Designing a minibinder against bacterial beta-phosphoglucomutase

Target, beta-phosphoglucomutase: MSCRAVIFDLDGVLTDTAIYHFYAWKALADELGINFTEHDNEQLKGVDRLGSLRWILQKGGLTLSEAEEARLMQQKNAHYLELIDHITPDNLYPGVTALFTQLKRHGIKIGLASASKNAAFVVERLGIAAQFDYIADANQVLNSKPDPEVFLLAAKGLAVAPQYCIGVEDALAGIEAINRAGMKAIGIGDAKVLSGAIRVYPAVKAITLEELLSV

Starting binder, 90 residues: MERERERERERIERFVGKTALEYVKKSIEKGTYNPKRYRAVVPLAKYFFEGEIEEFKKNLIEELGLTEEEFEEFIEFIKERYEEFKKERQ

Here is the predicted structure of the unmutated complex.
């Protein structure tokens, strides 16, 4: 057994915060008179805050100054924080706590590699912050997935070389980031969609420690 | 006693969180979602669960900027969520 750390993404792996991002963007779009739908929000998965705002503005035929864009991004983020303030451990995907407990019992370090600048707050609300040996700070990351930077930052913080790390992701860009980091990639979702992962589970609860560590 | 208070705090937090999410889902489906109304639902759900809603009704209506009708609508919504919440514990 060579695995010494498992590094998790947050959204789509441990919990679903995409819905709260949608609600916050929807509220902003409504103030601007722009019809922003759930289908539209699917277009924004993996897109940063500025890119998401500009996509919405373009749908509404609006072009705004950088100062106005900054104000709107701040407004959206403030509302997003209000929504996630009420996240509880019930928002964890099933099986996460059990898996973390097993990893800790086996001396395997646990890391978080999320693109979200709010990830630390979310895992605190989920009741699992203390279980992470390292949480990569998205403010220190210059390049987004599929760039491996956030996973490499997590591995460095865990003091574990990438070849001894397993990365867990639900998105193609994230799977690529893990592979480019020199780690083994585990996917959560549909194996037909998540090419590049060495193993794909339909949900975290389907992962067994024995199978996870056999990769 | 400390364990009992901790369990009650956890139950309150779960109820409030589930109620807030359901409010957002339903109001978006209806096209009536407003962040100000979301902010009103959250404290109302908390005070309802704690059994304090009637004691502070006047102050809550004034503080949250509600009409009497809006308050009653929110309380009815919260009551429905509470019945669903109780079923999940059974």
């Amino acid at each position: 057994m060579s695995c010494r750390a498992v590094i998790f993404d947050l959204d789509g792996v441990l919990t679903d915060t995409a819905i709260y991002h949608f609600y916050a963007w929807k509220a902003l779009a409504d103030e601007l008179g722009i019809n922003f739908t759930e289908h539209d929000n699917e277009q924004l998965k993996g897109v940063d805050r500025l890119g998401s705002l500009r996509w919405i503005l373009q749908k509404g035929g609006l072009t705004l100054s950088e100062a106005e864009e900054a104000r709107l991004m701040q407004q959206k983020n403030a509302h997003y924080l209000e929504l996630i303030d009420h996240i509880t451990p019930d928002n964890l995907y099933p099986g996460v706590t059990a898996l973390f407990t097993q990893l800790k019992r086996h001396g395997i370090k646990i890391g978080l590699a999320s693109a979200s600048k709010n990830a630390a707050f979310v895992v605190e609300r989920l009741g699992i912050a203390a279980q992470f040996d390292y949480i990569a700070d998205a403010n220190q990351v210059l390049n987004s997935k599929p760039d491996p930077e956030v996973f490499l930052l997590a591995a460095k913080g865990l003091a574990v070389a990438p070849q001894y790390c397993i990365g867990v992701e639900d998105a193609l860009a994230g799977i690529e980031a893990i592979n480019r980091a020199g780690m083994k990639a585990i996917g959560i979702g549909d194996a037909k969609v998540l090419s590049g992962a060495i193993r794909v589970y339909p949900a975290v609860k389907a992962i067994t420690l024995e199978e996870l560590l056999s990769v | 006693m400390e364990r009992e208070r901790e369990r009650e705090r956890e139950r309150i937090e779960r109820f409030v969180g589930k109620t807030a999410l359901e409010y957002v889902k339903k109001s978006i489906e209806k096209g009536t979602y407003n962040p100000k109304r979301y902010r009103a639902v959250v404290p109302l759900a908390k005070y309802f669960f704690e059994g304090e809603i009637e004691e502070f009704k006047k102050n809550l209506i004034e503080e949250l900027g509600l009409t009497e009708e809006e308050f009653e609508e929110f309380i009815e919504f919260i009551k429905e969520r509470y019945e669903e919440f109780k079923k999940e514990r059974q």

The site on the target is mostly helical, comprising Tyr20, Phe22, Tyr23, Ala27, Asp30, His79, Glu82, Leu83, His86, Asp90 and Asn91, together with the loop residues Ile87 and Thr88. None of these binders has been made or tested; structures and outcomes alike are computed.

Every swap is in the binder. Each variant is built on and compared with the parent sequence, meaning the best design so far. The first parent is the starting binder, which has no reliable placement on the target.

1. Problem: Does Phe74Gln weaken binding? Solution: Yes, it is predicted to. The swap replaces an aromatic ring in binder helix 4 with a polar amide. Neither version can be placed reliably on the target, so contacts cannot explain the decline. Phe74 stays.

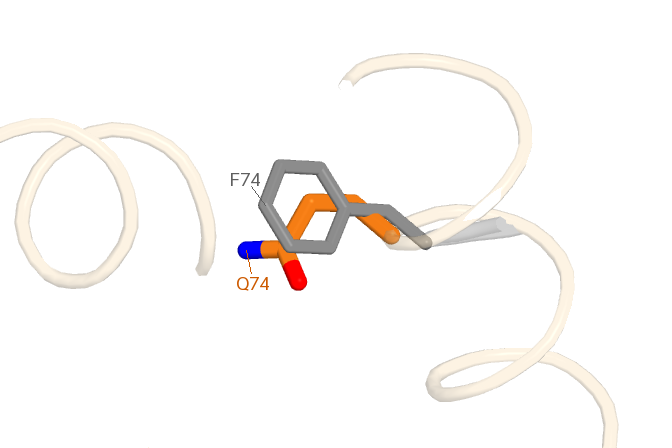
Phe74Gln, with the old side chain gray and the new one orange; target residues, blue in close-ups, are too distant to be drawn here. Here and below, any dashes link polar atoms that lie close in one sampled model; some don't hold up in repeat predictions, and the text doesn't count them.

2. Problem: Does Lys18Arg + Val42Ala do anything to binding at all? Solution: Yes, it strengthens predicted binding. The binder now adopts a definite position, in which Arg18 on helix 1 forms a salt bridge with target Asp90 and Ala42 on helix 2 just grazes target His86. Arginine's broad, positively charged tip suits a carboxylate, but the swaps arrive together, so neither can claim the gain alone. Both enter the parent sequence.

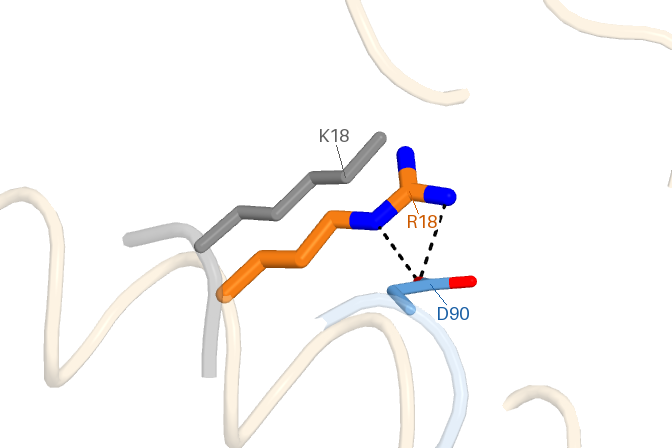
Lys18Arg, shown with target Asp90.

3. Problem: Is Arg14Met a help, a hindrance, or neither for binding the target? Solution: A hindrance, by prediction. In the parent sequence, Arg14 on helix 1 also forms a salt bridge with target Asp90. Methionine is long but uncharged, and the variant has no dependable placement, suggesting that this charge pair helps locate the helix. Arg14 is kept.

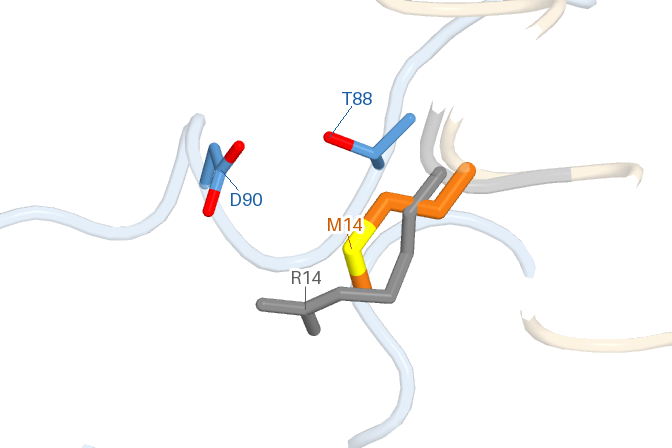
Arg14Met, shown with target Thr88 and Asp90.

4. Problem: Would dropping Arg18His + Val24Met from the panel mean missing a better binder? Solution: No, drop it; predicted binding declines. On the parent's helix 1, Arg18 pairs with target Asp90, while Val24 rests against target Tyr23 and Leu83. After the swaps, the binder's position becomes uncertain. Histidine is shorter and mostly neutral, and methionine may crowd the space that valine fills, so either could be responsible.

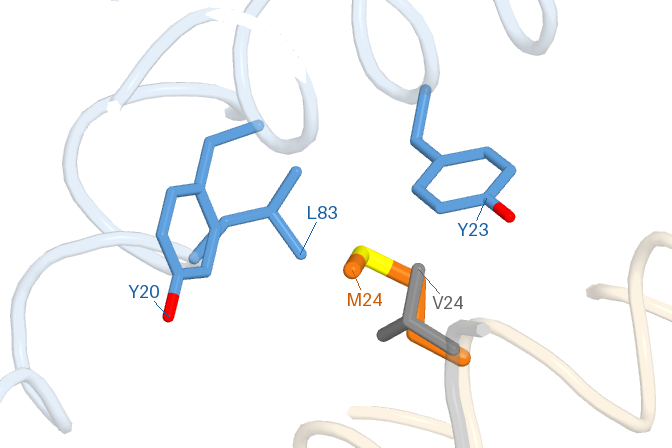
Val24Met, shown with target Tyr20, Tyr23 and Leu83.

5. Problem: Suppose Ile28Val is introduced into the binder. What happens to its binding? Solution: It is predicted to improve. This helix 1 position lies against target Tyr23 both before and after the swap. Valine keeps the branched, nonpolar character with one carbon fewer and may fit more comfortably beside the ring, although the unchanged contact does not establish a cause. Val28 joins the parent sequence.

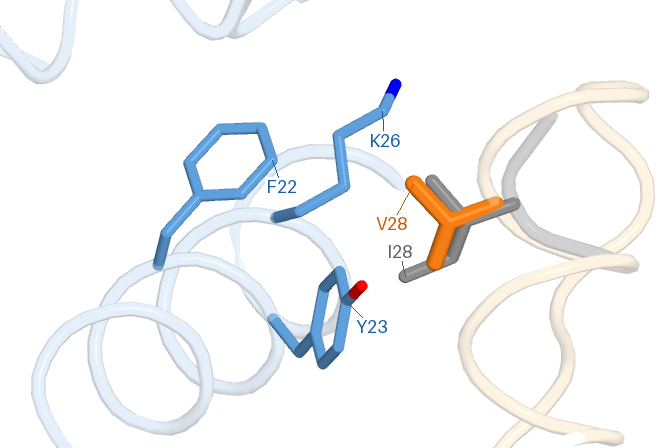
Ile28Val, shown with target Phe22, Tyr23 and Lys26.

6. Problem: Does Arg18Met weaken binding? Solution: Yes, modelled binding weakens. Binder Arg18 forms a salt bridge with target Asp90, whereas Met18 finds no lasting partner. Because this swap comes alone, it supports the inference that a long side chain is not enough here and that the positive charge matters. Arg18 stays.

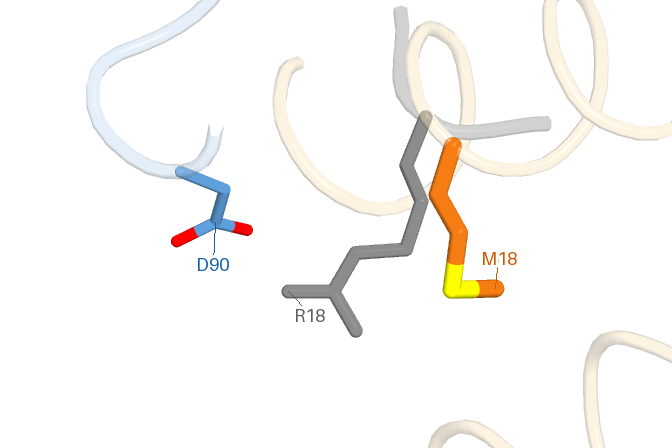
Arg18Met, shown with target Asp90.

7. Problem: Does Lys25Arg + Tyr33Phe do anything to binding at all? Solution: Yes, it greatly weakens predicted binding. In the parent sequence, Lys25 on helix 1 only brushes target Tyr23, while the loop residue Tyr33 lies against target Ala27 and His79 and hydrogen-bonds to that histidine. The variant has no reliable placement. Phenylalanine lacks the hydroxyl needed for the bond, a plausible cost, but the bulkier tip of Arg25 may also be to blame. Neither swap is kept.

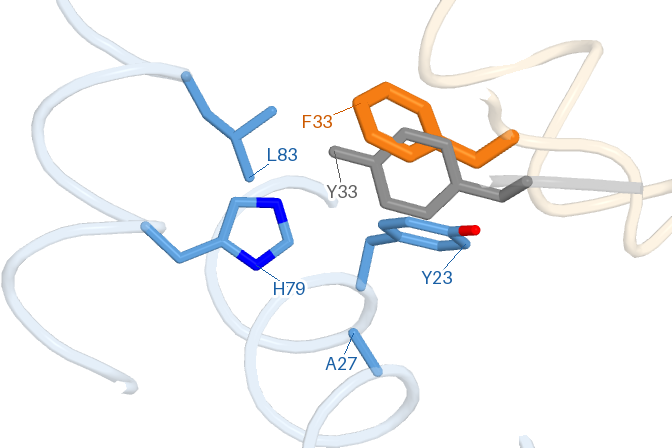
Tyr33Phe, shown with target Tyr23, Ala27, His79 and Leu83.

8. Problem: What is the verdict on Arg18Trp + Leu21Ile: a help, a hindrance, or neither? Solution: A large hindrance to predicted binding. Binder Trp18 gives up the salt bridge to target Asp90 and makes no stable contact in return. Nearby on helix 1, Leu21 touches target Tyr20 and His86, but Ile21 retains only Tyr20. Binder Val24 also loses target Leu83. Lost charge pairing and poorer packing may both contribute, though the two swaps cannot be separated. The parent sequence stands.

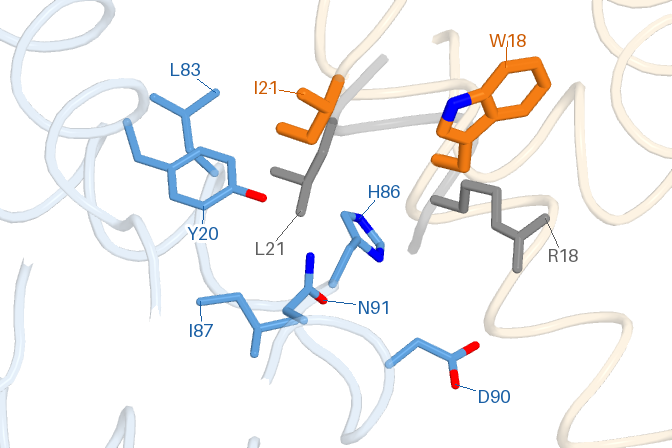
Arg18Trp + Leu21Ile, shown with target Tyr20, Leu83, His86, Ile87, Asp90 and Asn91.

9. Problem: Would leaving out Lys25Tyr mean missing a better binder? Solution: No, computed binding falls sharply. Binder Lys25 makes only glancing contact with target Tyr23, yet with tyrosine there the binder has no well-defined position. So light a contact does not explain so large a loss. The ring may be hard to accommodate, or lysine's flexibility and charge may matter indirectly. Lys25 remains.

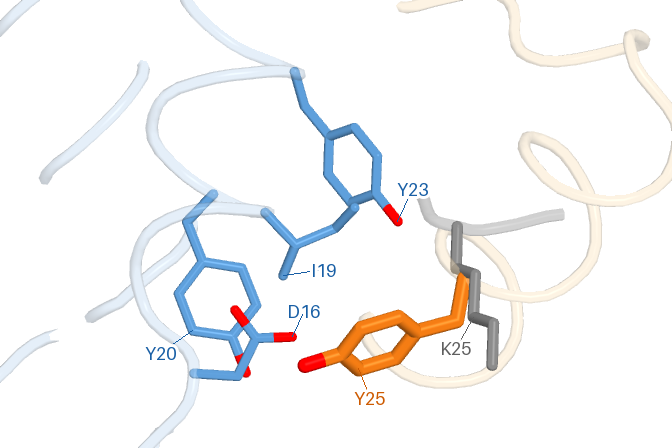
Lys25Tyr, shown with target Asp16, Ile19, Tyr20 and Tyr23.

10. Problem: Suppose the binder carries Ala20Leu. What happens to its binding? Solution: It is expected to weaken. Either side chain at this helix 1 position rests on target His86, but other contacts shift. Binder Tyr38 gains packing against target Glu82, while binder Leu21, Val24 and Tyr33 lose target His86, Leu83 and Ala27, respectively. The larger leucine may act as a wedge that lifts other residues away. Ala20 is retained.

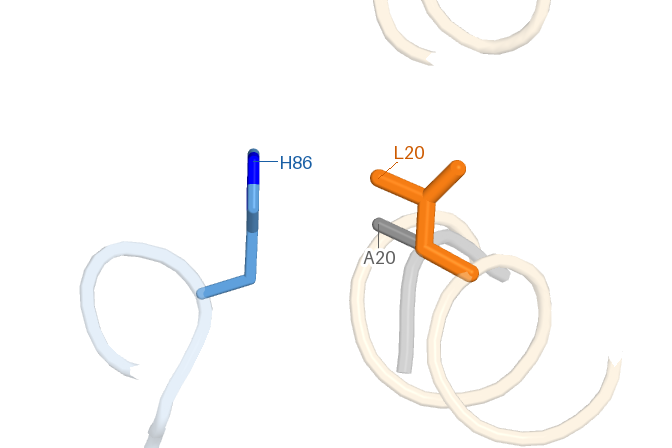
Ala20Leu, shown with target His86.

11. Problem: Does Tyr38Phe weaken binding? Solution: No, it greatly strengthens predicted binding. Tyr38, on binder helix 2, lies against target His79 and Leu83 and hydrogen-bonds to target His86 and the backbone of Glu82. Phenylalanine forfeits both bonds but nestles against all four residues, and binder Leu21 gains contact with target Ile87. A buried hydroxyl must shed water and meet strict geometry, so removing it may let the ring settle better. Phe38 enters the parent sequence.

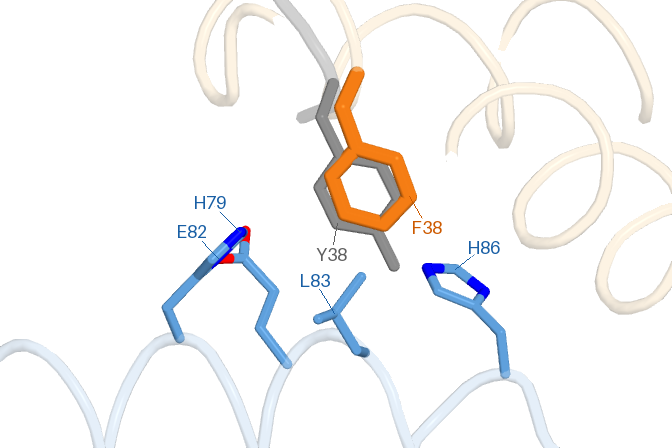
Tyr38Phe, shown with target His79, Glu82, Leu83 and His86.

12. Problem: Does Gly17Arg + Asn59Phe affect binding at all? Solution: Yes, it weakens modelled binding. Gly17 on binder helix 1 skims target His86 and Thr88. Arg17 presses against both and hydrogen-bonds to the backbone of target Asp85, but it also lies against target Arg125, bringing two positive charges together. Binder Leu21 trades target Ile87 for Leu83, and binder Pro35 loses target Ala27 and His79. Repulsion and displaced packing may outweigh the new contacts. Position 59, on binder helix 3, has no lasting target contact in either form, though an indirect effect is possible. Both swaps are discarded.

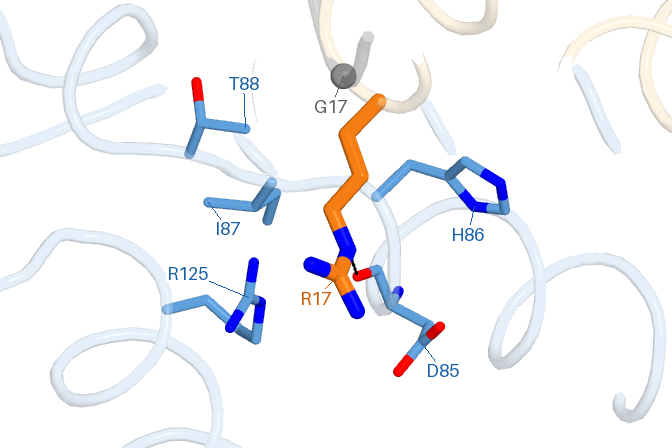
Gly17Arg, shown with target Asp85, His86, Ile87, Thr88 and Arg125.

13. Problem: Is Lys26Glu + Arg37Lys a help, a hindrance, or neither? Solution: A hindrance to computed binding. Neither position 26 on binder helix 1 nor position 37 on helix 2 touches the target consistently, before or after, so contacts leave this result unexplained. The charge reversal at 26 might alter helix stability or longer-range attraction. The parent sequence is unchanged.

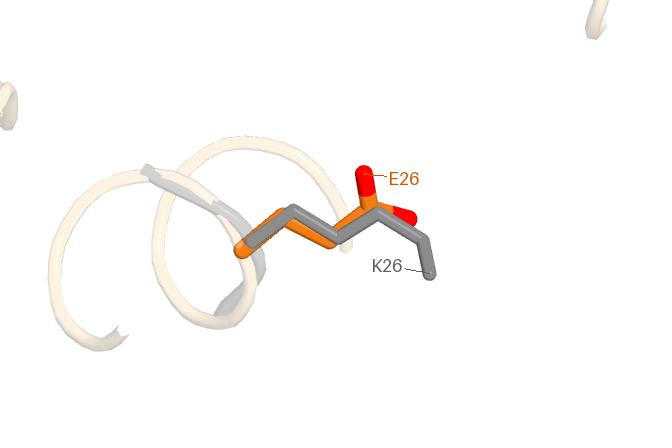
Lys26Glu, with no target residue near enough to be drawn.

14. Problem: Would dropping Lys25Val + Phe38Tyr mean missing a better binder? Solution: No, drop it; predicted binding declines steeply. The parent's Lys25 grazes target Tyr23, and its Phe38 sits among target His79, Glu82, Leu83 and His86, whereas the variant cannot be placed reliably. Restoring tyrosine undoes the favorable swap of variant 11. However, variant 5 holds a definite position with Tyr38 and differs from this one only at position 25, so Val25 probably does harm too.

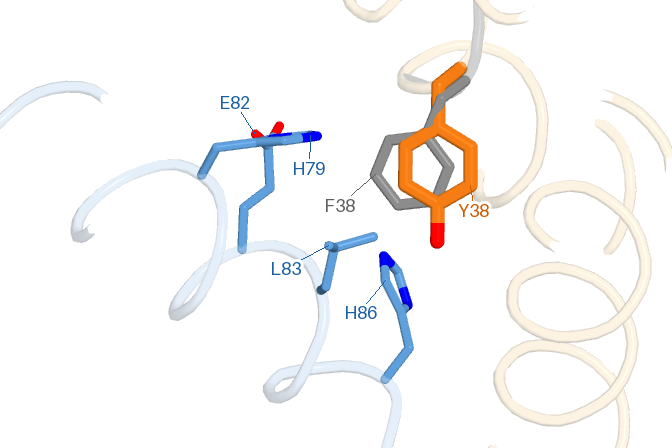
Phe38Tyr, with the variant laid onto the earlier design's pose beside target His79, Glu82, Leu83 and His86.

15. Problem: Suppose Ile53Val is introduced. What happens to binding? Solution: Little change is predicted. Neither side chain at this position on binder helix 3 makes a persistent target contact, and trimming one carbon appears to be tolerated. With no clear gain, Ile53 stays.

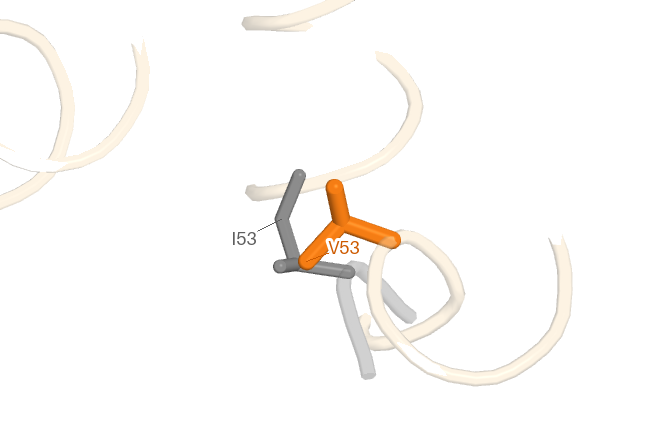
Ile53Val, with no target residue near enough to be drawn.

The best design overall is variant 11, which carries Lys18Arg + Ile28Val + Tyr38Phe + Val42Ala. It is predicted to bind far better than the starting binder, and its interface is modelled with confidence.

Final sequence: MERERERERERIERFVGRTALEYVKKSVEKGTYNPKRFRAVAPLAKYFFEGEIEEFKKNLIEELGLTEEEFEEFIEFIKERYEEFKKERQ

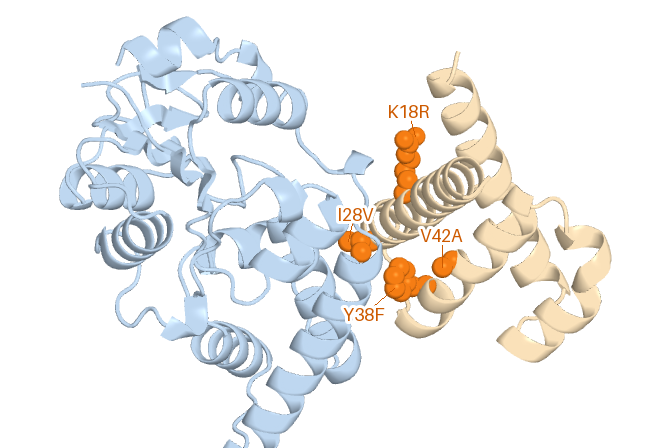
The whole final complex, with the target pale blue, the binder pale orange and the side chains that differ from the start as orange spheres.

The predictions favor a binder that combines charge pairing with closely fitted nonpolar packing. On binder helix 1, arginines at 14 and 18 pair with target Asp90. Modest nonpolar side chains follow: Ala20 against target His86, Leu21 against target Tyr20, His86 and Ile87, Val24 against target Tyr23 and Leu83, and Val28, preferred to isoleucine, against target Tyr23.

On binder helix 2, the clearest preference is for phenylalanine over tyrosine at 38, amid target His79, Glu82, Leu83 and His86. Binder Tyr33, in the preceding loop, keeps its hydroxyl for a hydrogen bond to target His79. Binder Pro35 meets target Ala27 and His79, and binder Arg39 forms a salt bridge with target Glu82, although no variant isolates positions 33, 35 or 39.

The predictions argue against removing the charge at binder position 14 or 18, enlarging Ala20, or replacing Lys25 despite its light contact. Paired swaps suggest, less firmly, keeping Leu21, Val24 and Tyr33 and avoiding a positive side chain at binder position 17, beside target Arg125.